The target is a 5'-deoxynucleotidase from Eubacteriales, possibly a single domain of the protein. The site considered here combines helical surface with neighbouring loops and is rich in charged side chains. The binder is an antibody Fv, with its heavy and light chains each numbered sequentially. Every structure and outcome described is a computational prediction, and no binding has been measured.

Target sequence: MPMVTTQAQGILSFIQQAESLKKHLRTAWSSDGRHESIAEHTWRMSLLAMCLLPYEQELNPAKVLKICLIHDLGEACEGDVSAILSEDKDNKAIREKVCLDQLLQSLEPQLRGEFLSLWQEYNEGHSAEAKFVRGVDKLETLIQHNQGLNPVNLDFAFNLEYGSEWTSRSETLSVLRTLIDNETSENAKKDKLKADADGHTTPNHAQNTP

Starting design: VH: EVQLVESGGGLVQPGGSLRLSCAASEFPFSTFEMSWVRQAPGKGLEWVSVILQRGKTYYADSVKGRFTISRDNSKNTLYLQMNSLRAEDTGVYYCARQLKYNGNYWGQGTLVTVSS VL: DIQMTQSPSSLSASVGDRVTITCQASQDIINELNWYQQKPGKAPKLLIFDASNLRTGVPSRFSASGSGTDFTFTISSLQPEDIATYYCHQLKKYPWTFGQGTRLEIK

A model of the two together, with the target as the first chain:
Amino acid sequence: MPMVTTQAQGILSFIQQAESLKKHLRTAWSSDGRHESIAEHTWRMSLLAMCLLPYEQELNPAKVLKICLIHDLGEACEGDVSAILSEDKDNKAIREKVCLDQLLQSLEPQLRGEFLSLWQEYNEGHSAEAKFVRGVDKLETLIQHNQGLNPVNLDFAFNLEYGSEWTSRSETLSVLRTLIDNETSENAKKDKLKADADGHTTPNHAQNTP
Amino acid sequence: EVQLVESGGGLVQPGGSLRLSCAASEFPFSTFEMSWVRQAPGKGLEWVSVILQRGKTYYADSVKGRFTISRDNSKNTLYLQMNSLRAEDTGVYYCARQLKYNGNYWGQGTLVTVSS
Amino acid sequence: DIQMTQSPSSLSASVGDRVTITCQASQDIINELNWYQQKPGKAPKLLIFDASNLRTGVPSRFSASGSGTDFTFTISSLQPEDIATYYCHQLKKYPWTFGQGTRLEIK
């Protein structure tokens, strides 16, 4: 079915507005110290999901990848807020829903409904696909924290518990989480050795979570 | 694939003690929480206890204070120390790796009989 | 603790019949419920996870649905090899309690 000009204009407007996800920064850093954007995180967690899906044969792979792409669209207006500093979950979800509605306004009703439905599926977290994406999201964050040139007070010990509710749900996620946790533990040891040499520093958990 | 082999069951008198073992293989044992589930003869399944990856434990009320779950990750082995045994503790005891999503595996069970 | 009430406790049906088993939770468990099949003398086997998802390798005649507190398990066309006891099992909150079981027999 050919796309008409008004449909194309709506898609262009949506994609232009989605640029904000490239500009909003997370509490994660690249190995050269640059702040990670929401868009970069979303891309790499989608890649990770794609690598893991062959081992999750009971999941719908197209739905998993769609949820990965959609799940953070609600952060386009305010960006990512650390879980430690975040307000009540209901208030965050309300603000993200408002942002999402605003972002999706220019899309045709059927496409807007599909994107909203995928976001709602993730936000509710009940489907097997949504639960899996939540786990992958946490794993990608932990990988990036282990790789990053981070602020001096990043609390790696806190990261050993971070997201465990989601990453412990399947065999695939659990096996990968254990490898990641080995690296997290090594980083926690390195920070402890530095603190002992330089004197004590107070950990700042606000640096650890998106 | 995943293998869970229980041992240590047997006949024991009321008030006695017994230690069950579960040898785990073909998976990274320390990665998973592990459970004991039991079944009295002719009856349904009853959850007994779980030990999490980092050592936290939970127990059914019927066994709390009498049973102790433990694990030795270096030996890939799960244990259940059962003290102050009662006739109602009689049953087949299964070692299980239970996940919320999938990948649940059960051993073949070991029989514990508590009788005079 | 979350109580799981399974109904019926036993059931007799003919080959080809549609069989329905229900499970009620005493609290909202969302969809964190598994269905197990246990054949005599064997350990339980997982059939369905997250209330409705069929495990790989389980025949398509098995299905389940539900959320919140009310859950249903169905065999669309009973086969002789389906003789077993069936359990629901909640995984929302420790202790992870089981229903009392439904014993299924062929007439």

In the starting model, the heavy chain lies along the target from Glu161 to Thr178, while the light chain meets Glu58, His126, Lys131 and Arg169. Residues not labelled heavy or light belong to the target. Each trial modifies the working design, the best found up to that point, and is compared with it.

The first trial, heavy T31I in CDR-H1, ranks far lower. The original threonine rests against Ser174 and Val175 and hydrogen-bonds to Thr178. Isoleucine keeps the branched shape but is larger and lacks the hydroxyl, which may suit this partly polar helix poorly. The complex can no longer be modelled with confidence.

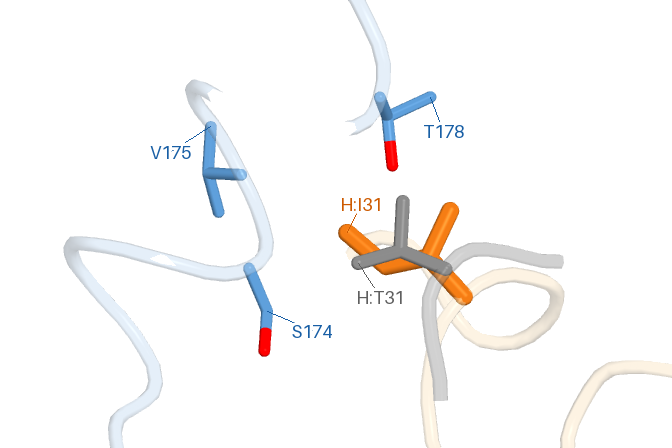
Heavy T31I beside Ser174, Val175 and Thr178, with the old side chain in gray, the new one in orange and target residues in blue. Only one of the repeated predictions is pictured each time, with dashes for its possible hydrogen bonds; the text counts only contacts that most of the models share.

Heavy L99Y, in CDR-H3, is predicted to diminish binding sharply. Leucine sits against Ser170 and Glu171, whereas the tyrosine variant has no reliable placement on the target. A rigid ring may need more room than this position offers.

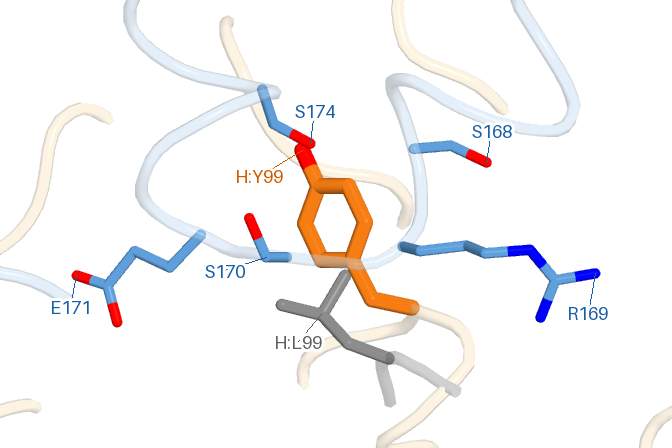
Heavy L99Y with target residues Ser168 to Glu171 and Ser174.

With light N31L, in CDR-L1, the design is predicted to bind much worse. The asparagine hydrogen-bonds to Lys131 and to the backbone of His126. Leucine is similar in size but its side chain can do neither, a plausible reason why the model finds no convincing pose.

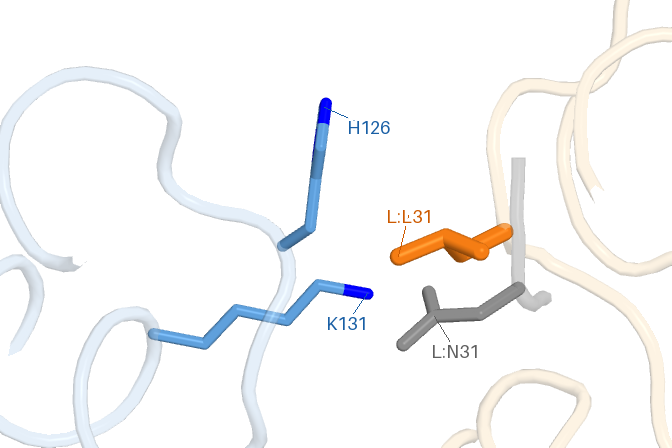
Light N31L near His126 and Lys131.

Light N31Y also ranks far lower and leaves the complex uncertain. Tyrosine can form hydrogen bonds, but its hydroxyl lies at the far end of a ring, probably misplaced for the partners that asparagine reaches.

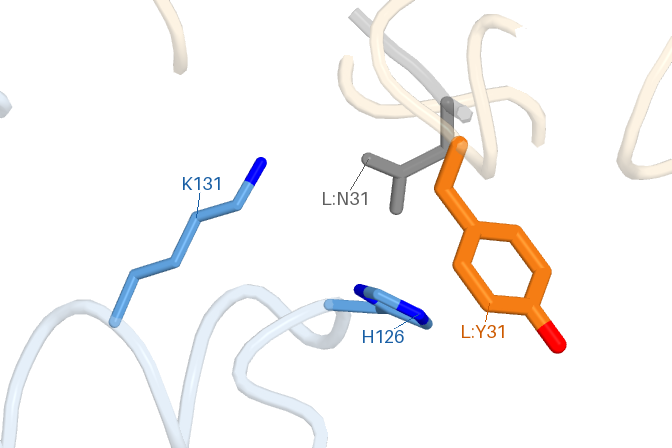
Light N31Y alongside His126 and Lys131.

A large drop in rank follows light N31S as well, again without a dependable pose. Serine is polar but may be too short to bridge His126 and Lys131. Together, these substitutions suggest that both the reach and the hydrogen-bonding pattern of the amide matter.

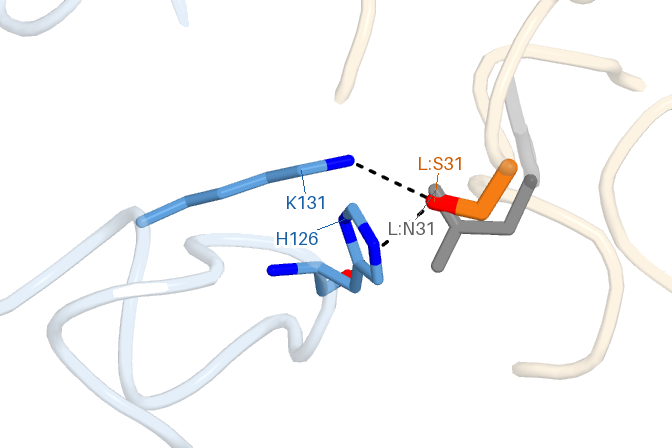
Light N31S, shown with His126 and Lys131.

Heavy T31D is predicted to bind worse. Aspartate touches Val175 and Thr178, but the hydrogen bond to Thr178 and the contact with Ser174 disappear. Heavy Arg54 gains a contact with Leu160, which evidently does not compensate. A charge may be unwelcome beside the nonpolar valine.

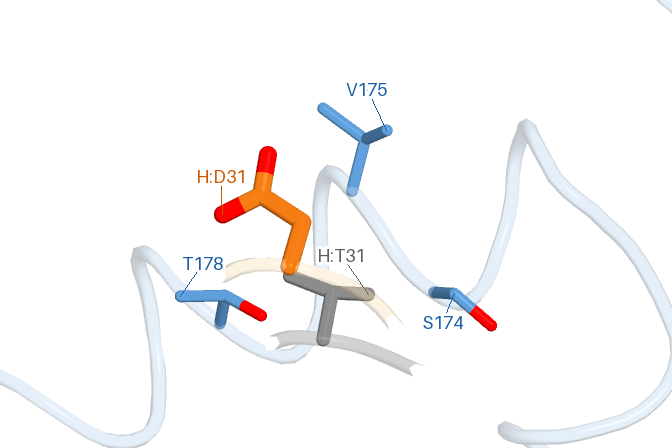
Heavy T31D next to Ser174, Val175 and Thr178.

The next trial, heavy F32L in CDR-H1, ranks lower. Phenylalanine spans Glu171, Ser174 and Val175, while leucine reaches only Glu171. Heavy Pro28 comes against Glu171 and Val175, and heavy Tyr105 hydrogen-bonds to Glu171. However, the salt bridge from heavy Arg97 to Glu171 is lost, as are the heavy Leu99 contact with Glu171 and the heavy Thr31 hydrogen bond to Thr178. The ring seems to keep its neighbours in position as well as covering the helix.

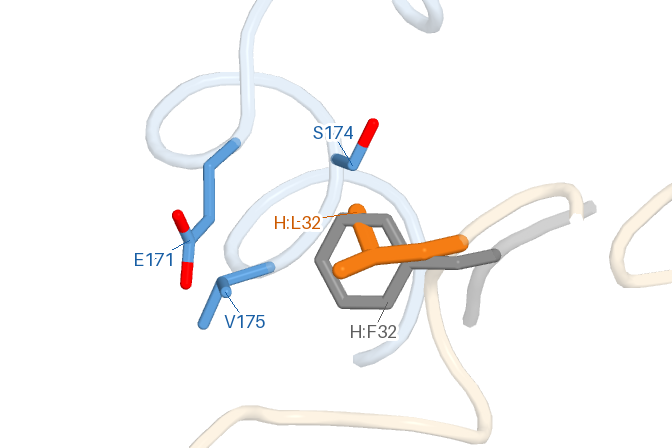
Heavy F32L with Glu171, Ser174 and Val175.

Combining heavy R97H/L99W with light N53I is predicted to diminish binding greatly. Histidine replaces the CDR-H3 arginine that pairs with Glu171, tryptophan adds bulk beside Ser170 and Glu171, and isoleucine replaces a CDR-L2 asparagine that only grazes Ala128. No trustworthy pose emerges. Lost charge pairing and crowding are both plausible causes, but the trial cannot separate the substitutions.

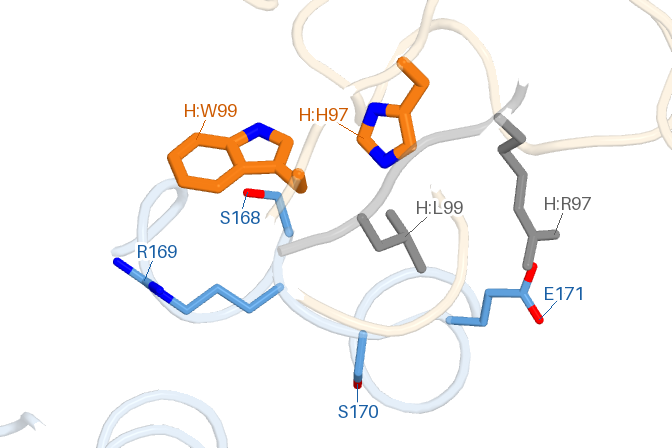
Heavy R97H/L99W near target residues Ser168 to Glu171.

Heavy T31N ranks far lower, and its position on the target is unresolved. Polarity alone therefore does not replace threonine against Ser174, Val175 and Thr178. The results with isoleucine, aspartate and asparagine are all consistent with a need for threonine's compact shape.

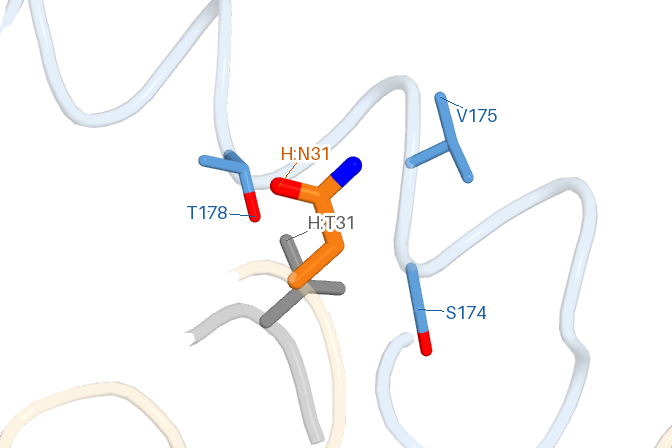
Heavy T31N beside Ser174, Val175 and Thr178.

Predicted binding is much worse with heavy R54H, in CDR-H2. Arginine forms a salt bridge with Glu161, whereas the shorter, mostly neutral histidine merely brushes Leu160 and Asp181. Heavy Thr31 adds a contact with Thr178, but the missing charge pair probably matters more.

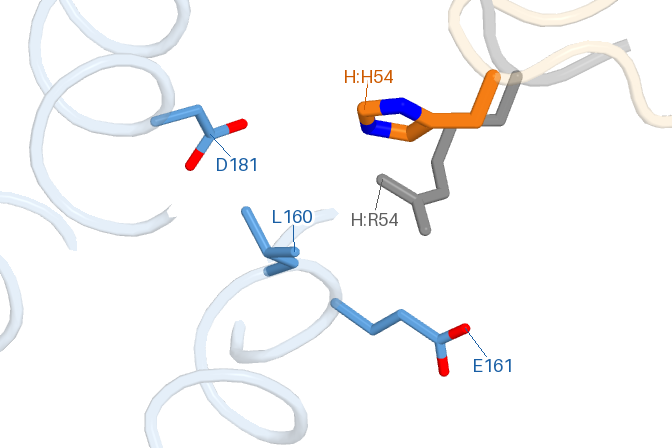
Heavy R54H among Leu160, Glu161 and Asp181.

Heavy R54W likewise ranks far lower, this time with no credible pose. Tryptophan is large but offers Glu161 no countercharge, so both replacements point to a preference for a long, positive side chain.

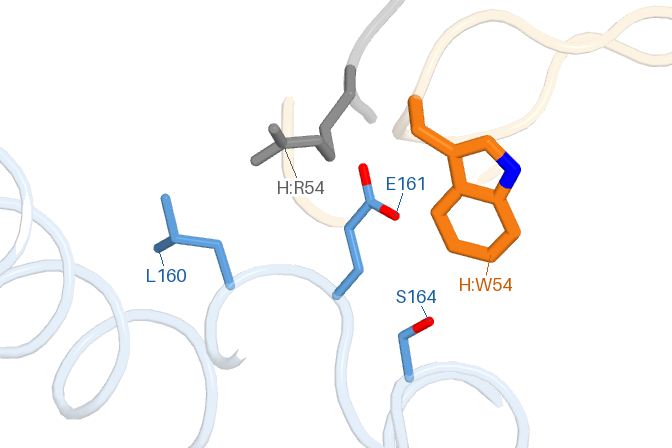
Heavy R54W with Leu160, Glu161 and Ser164.

Heavy L99F is predicted to bind far worse, and the model cannot place it reliably. Since phenylalanine fares as poorly as tyrosine, the hydroxyl is unlikely to explain the earlier result. Aromatic shape or bulk against Ser170 and Glu171 is the likelier difficulty.

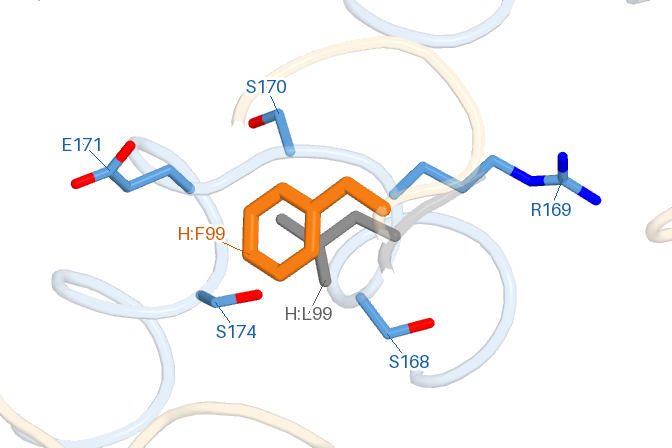
Heavy L99F near Ser168 to Glu171 and Ser174.

Heavy E33Q, in CDR-H1, is predicted to boost binding, and it becomes the working design. Neither glutamate nor glutamine makes a consistent contact with the target, so direct contacts do not explain the gain. Removing a negative charge may ease the approach to a surface carrying Glu161 and Glu171, although this is conjecture.

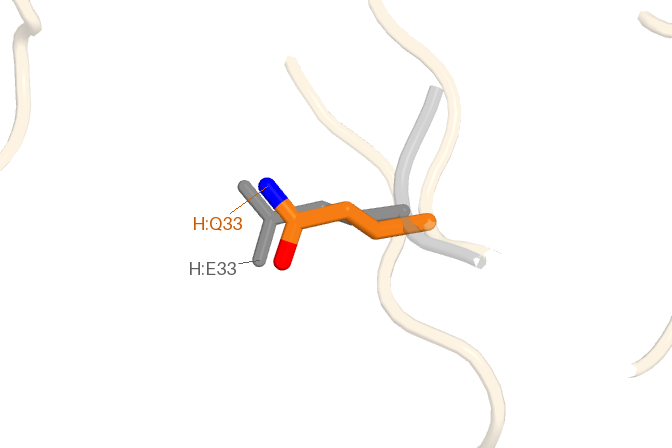
Heavy E33Q, with no target residue close enough to be drawn.

Added to that design, heavy K100Y in CDR-H3 ranks higher and is carried forward. Lysine lies against Arg169; tyrosine keeps this contact and adds a hydrogen bond between the two backbones. Neighbouring heavy Tyr101 gives up its own backbone bond to Arg169 and its contact with Leu59, but now meets Glu56. Light Asp50 also loses some packing against Lys131. The likely benefit is that a neutral ring can lie beside the arginine without the repulsion of a second positive charge.

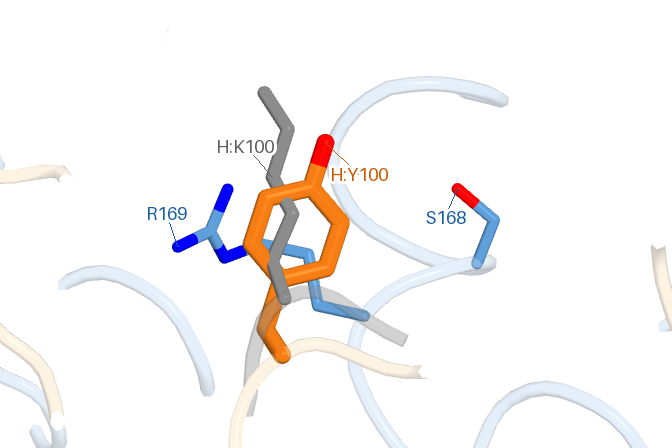
Heavy K100Y beside Ser168 and Arg169.

Heavy F29I/S30N together with light R55K is predicted to bind better, and all three substitutions enter the working design. In CDR-H1, heavy position 29 has no stable target contact before or after, and the new heavy Asn30 just reaches Thr178. In CDR-L2, light Lys55 keeps the arginine's salt bridge to Glu58 and also packs against that residue. Heavy Phe32 gains contact with Val175, and heavy Tyr101 recovers Leu59. Heavy Thr31 loses its packing against Ser174 and Thr178 and now bonds to Thr178 through its backbone, so its side-chain hydrogen bond appears dispensable in this setting. The gain cannot be assigned to any one substitution.

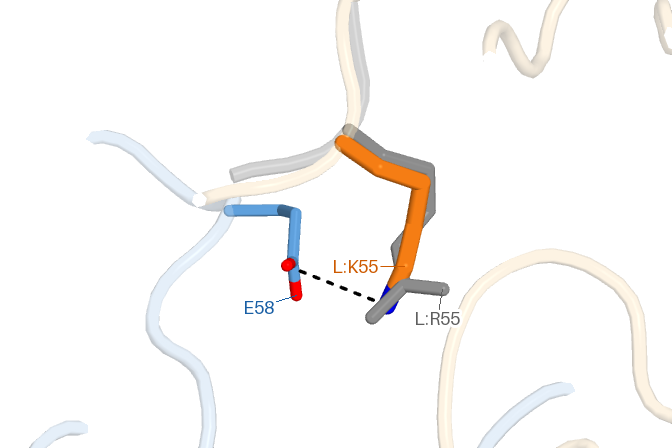
Light R55K next to Glu58.

Heavy T31S/Y100K combined with light N53Y ranks lower and is not kept. Heavy Ser31 touches and hydrogen-bonds to Thr178 but loses threonine's contact with Val175. Light Tyr53, where asparagine scarcely met Ala128, lies against Ala128 and Glu129 and hydrogen-bonds to the backbone of the former and to the latter. Heavy Lys100 retains the packing and backbone bond with Arg169 but puts like charges close together. Heavy Tyr101 gains packing and a backbone bond with Arg169 while losing Leu59. Repulsion would agree with the earlier K100Y result, though the cause is not isolated here. New contacts evidently do not guarantee a higher rank.

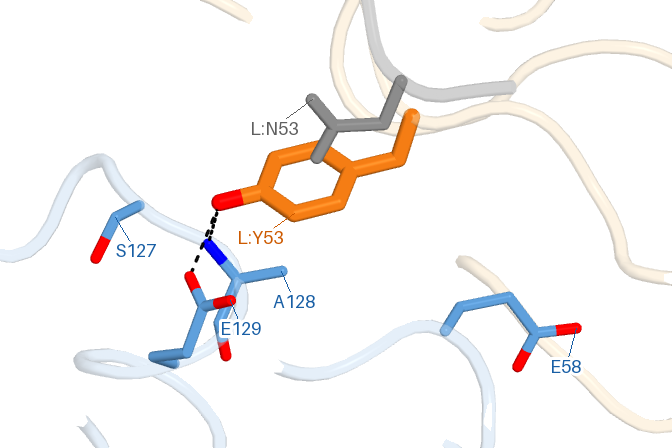
Light N53Y with Glu58, Ser127, Ala128 and Glu129.

The best design overall carries heavy F29I/S30N/E33Q/K100Y and light R55K. It ranks far higher than the starting design, and its interface is predicted with confidence.

Final design: VH: EVQLVESGGGLVQPGGSLRLSCAASEFPINTFQMSWVRQAPGKGLEWVSVILQRGKTYYADSVKGRFTISRDNSKNTLYLQMNSLRAEDTGVYYCARQLYYNGNYWGQGTLVTVSS VL: DIQMTQSPSSLSASVGDRVTITCQASQDIINELNWYQQKPGKAPKLLIFDASNLKTGVPSRFSASGSGTDFTFTISSLQPEDIATYYCHQLKKYPWTFGQGTRLEIK

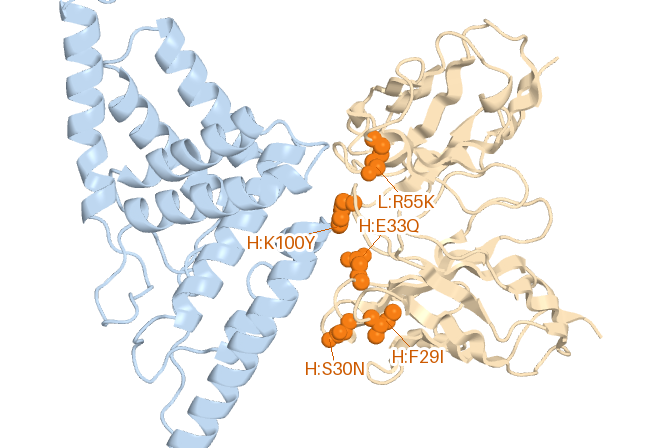
The whole final complex, with the target in pale blue, the binder in pale orange and the side chains that differ from the start as orange spheres.

Against this target, the predictions favor complementary charges around closely fitted side chains. On the acidic side, heavy Arg54 pairs with Glu161, heavy Arg97 with Glu171 and light Lys55 with Glu58. On the basic side, light Glu32 pairs with Lys131 and Arg169, and light Asp50 with Lys131. Of these charged binder residues, only heavy Arg54 is tested by single substitutions. Light position 31 favors asparagine, which links His126 and Lys131. Along Ser170 to Thr178, the preferred heavy residues are a compact threonine at 31, phenylalanine at 32 and leucine at 99. Heavy position 100 favors tyrosine over lysine beside Arg169, and heavy position 33 favors glutamine over glutamate despite making no steady contact. Heavy Tyr101 and Asn102 hydrogen-bond to Glu56, and light Phe49 and Thr56 meet Glu58, although none of these is varied.

The predictions argue against rings at heavy position 99, loss of the positive charge at heavy 54, a smaller aliphatic residue at heavy 32, bulkier or charged replacements at heavy 31, replacement of the light Asn31 amide, and a positive side chain next to Arg169.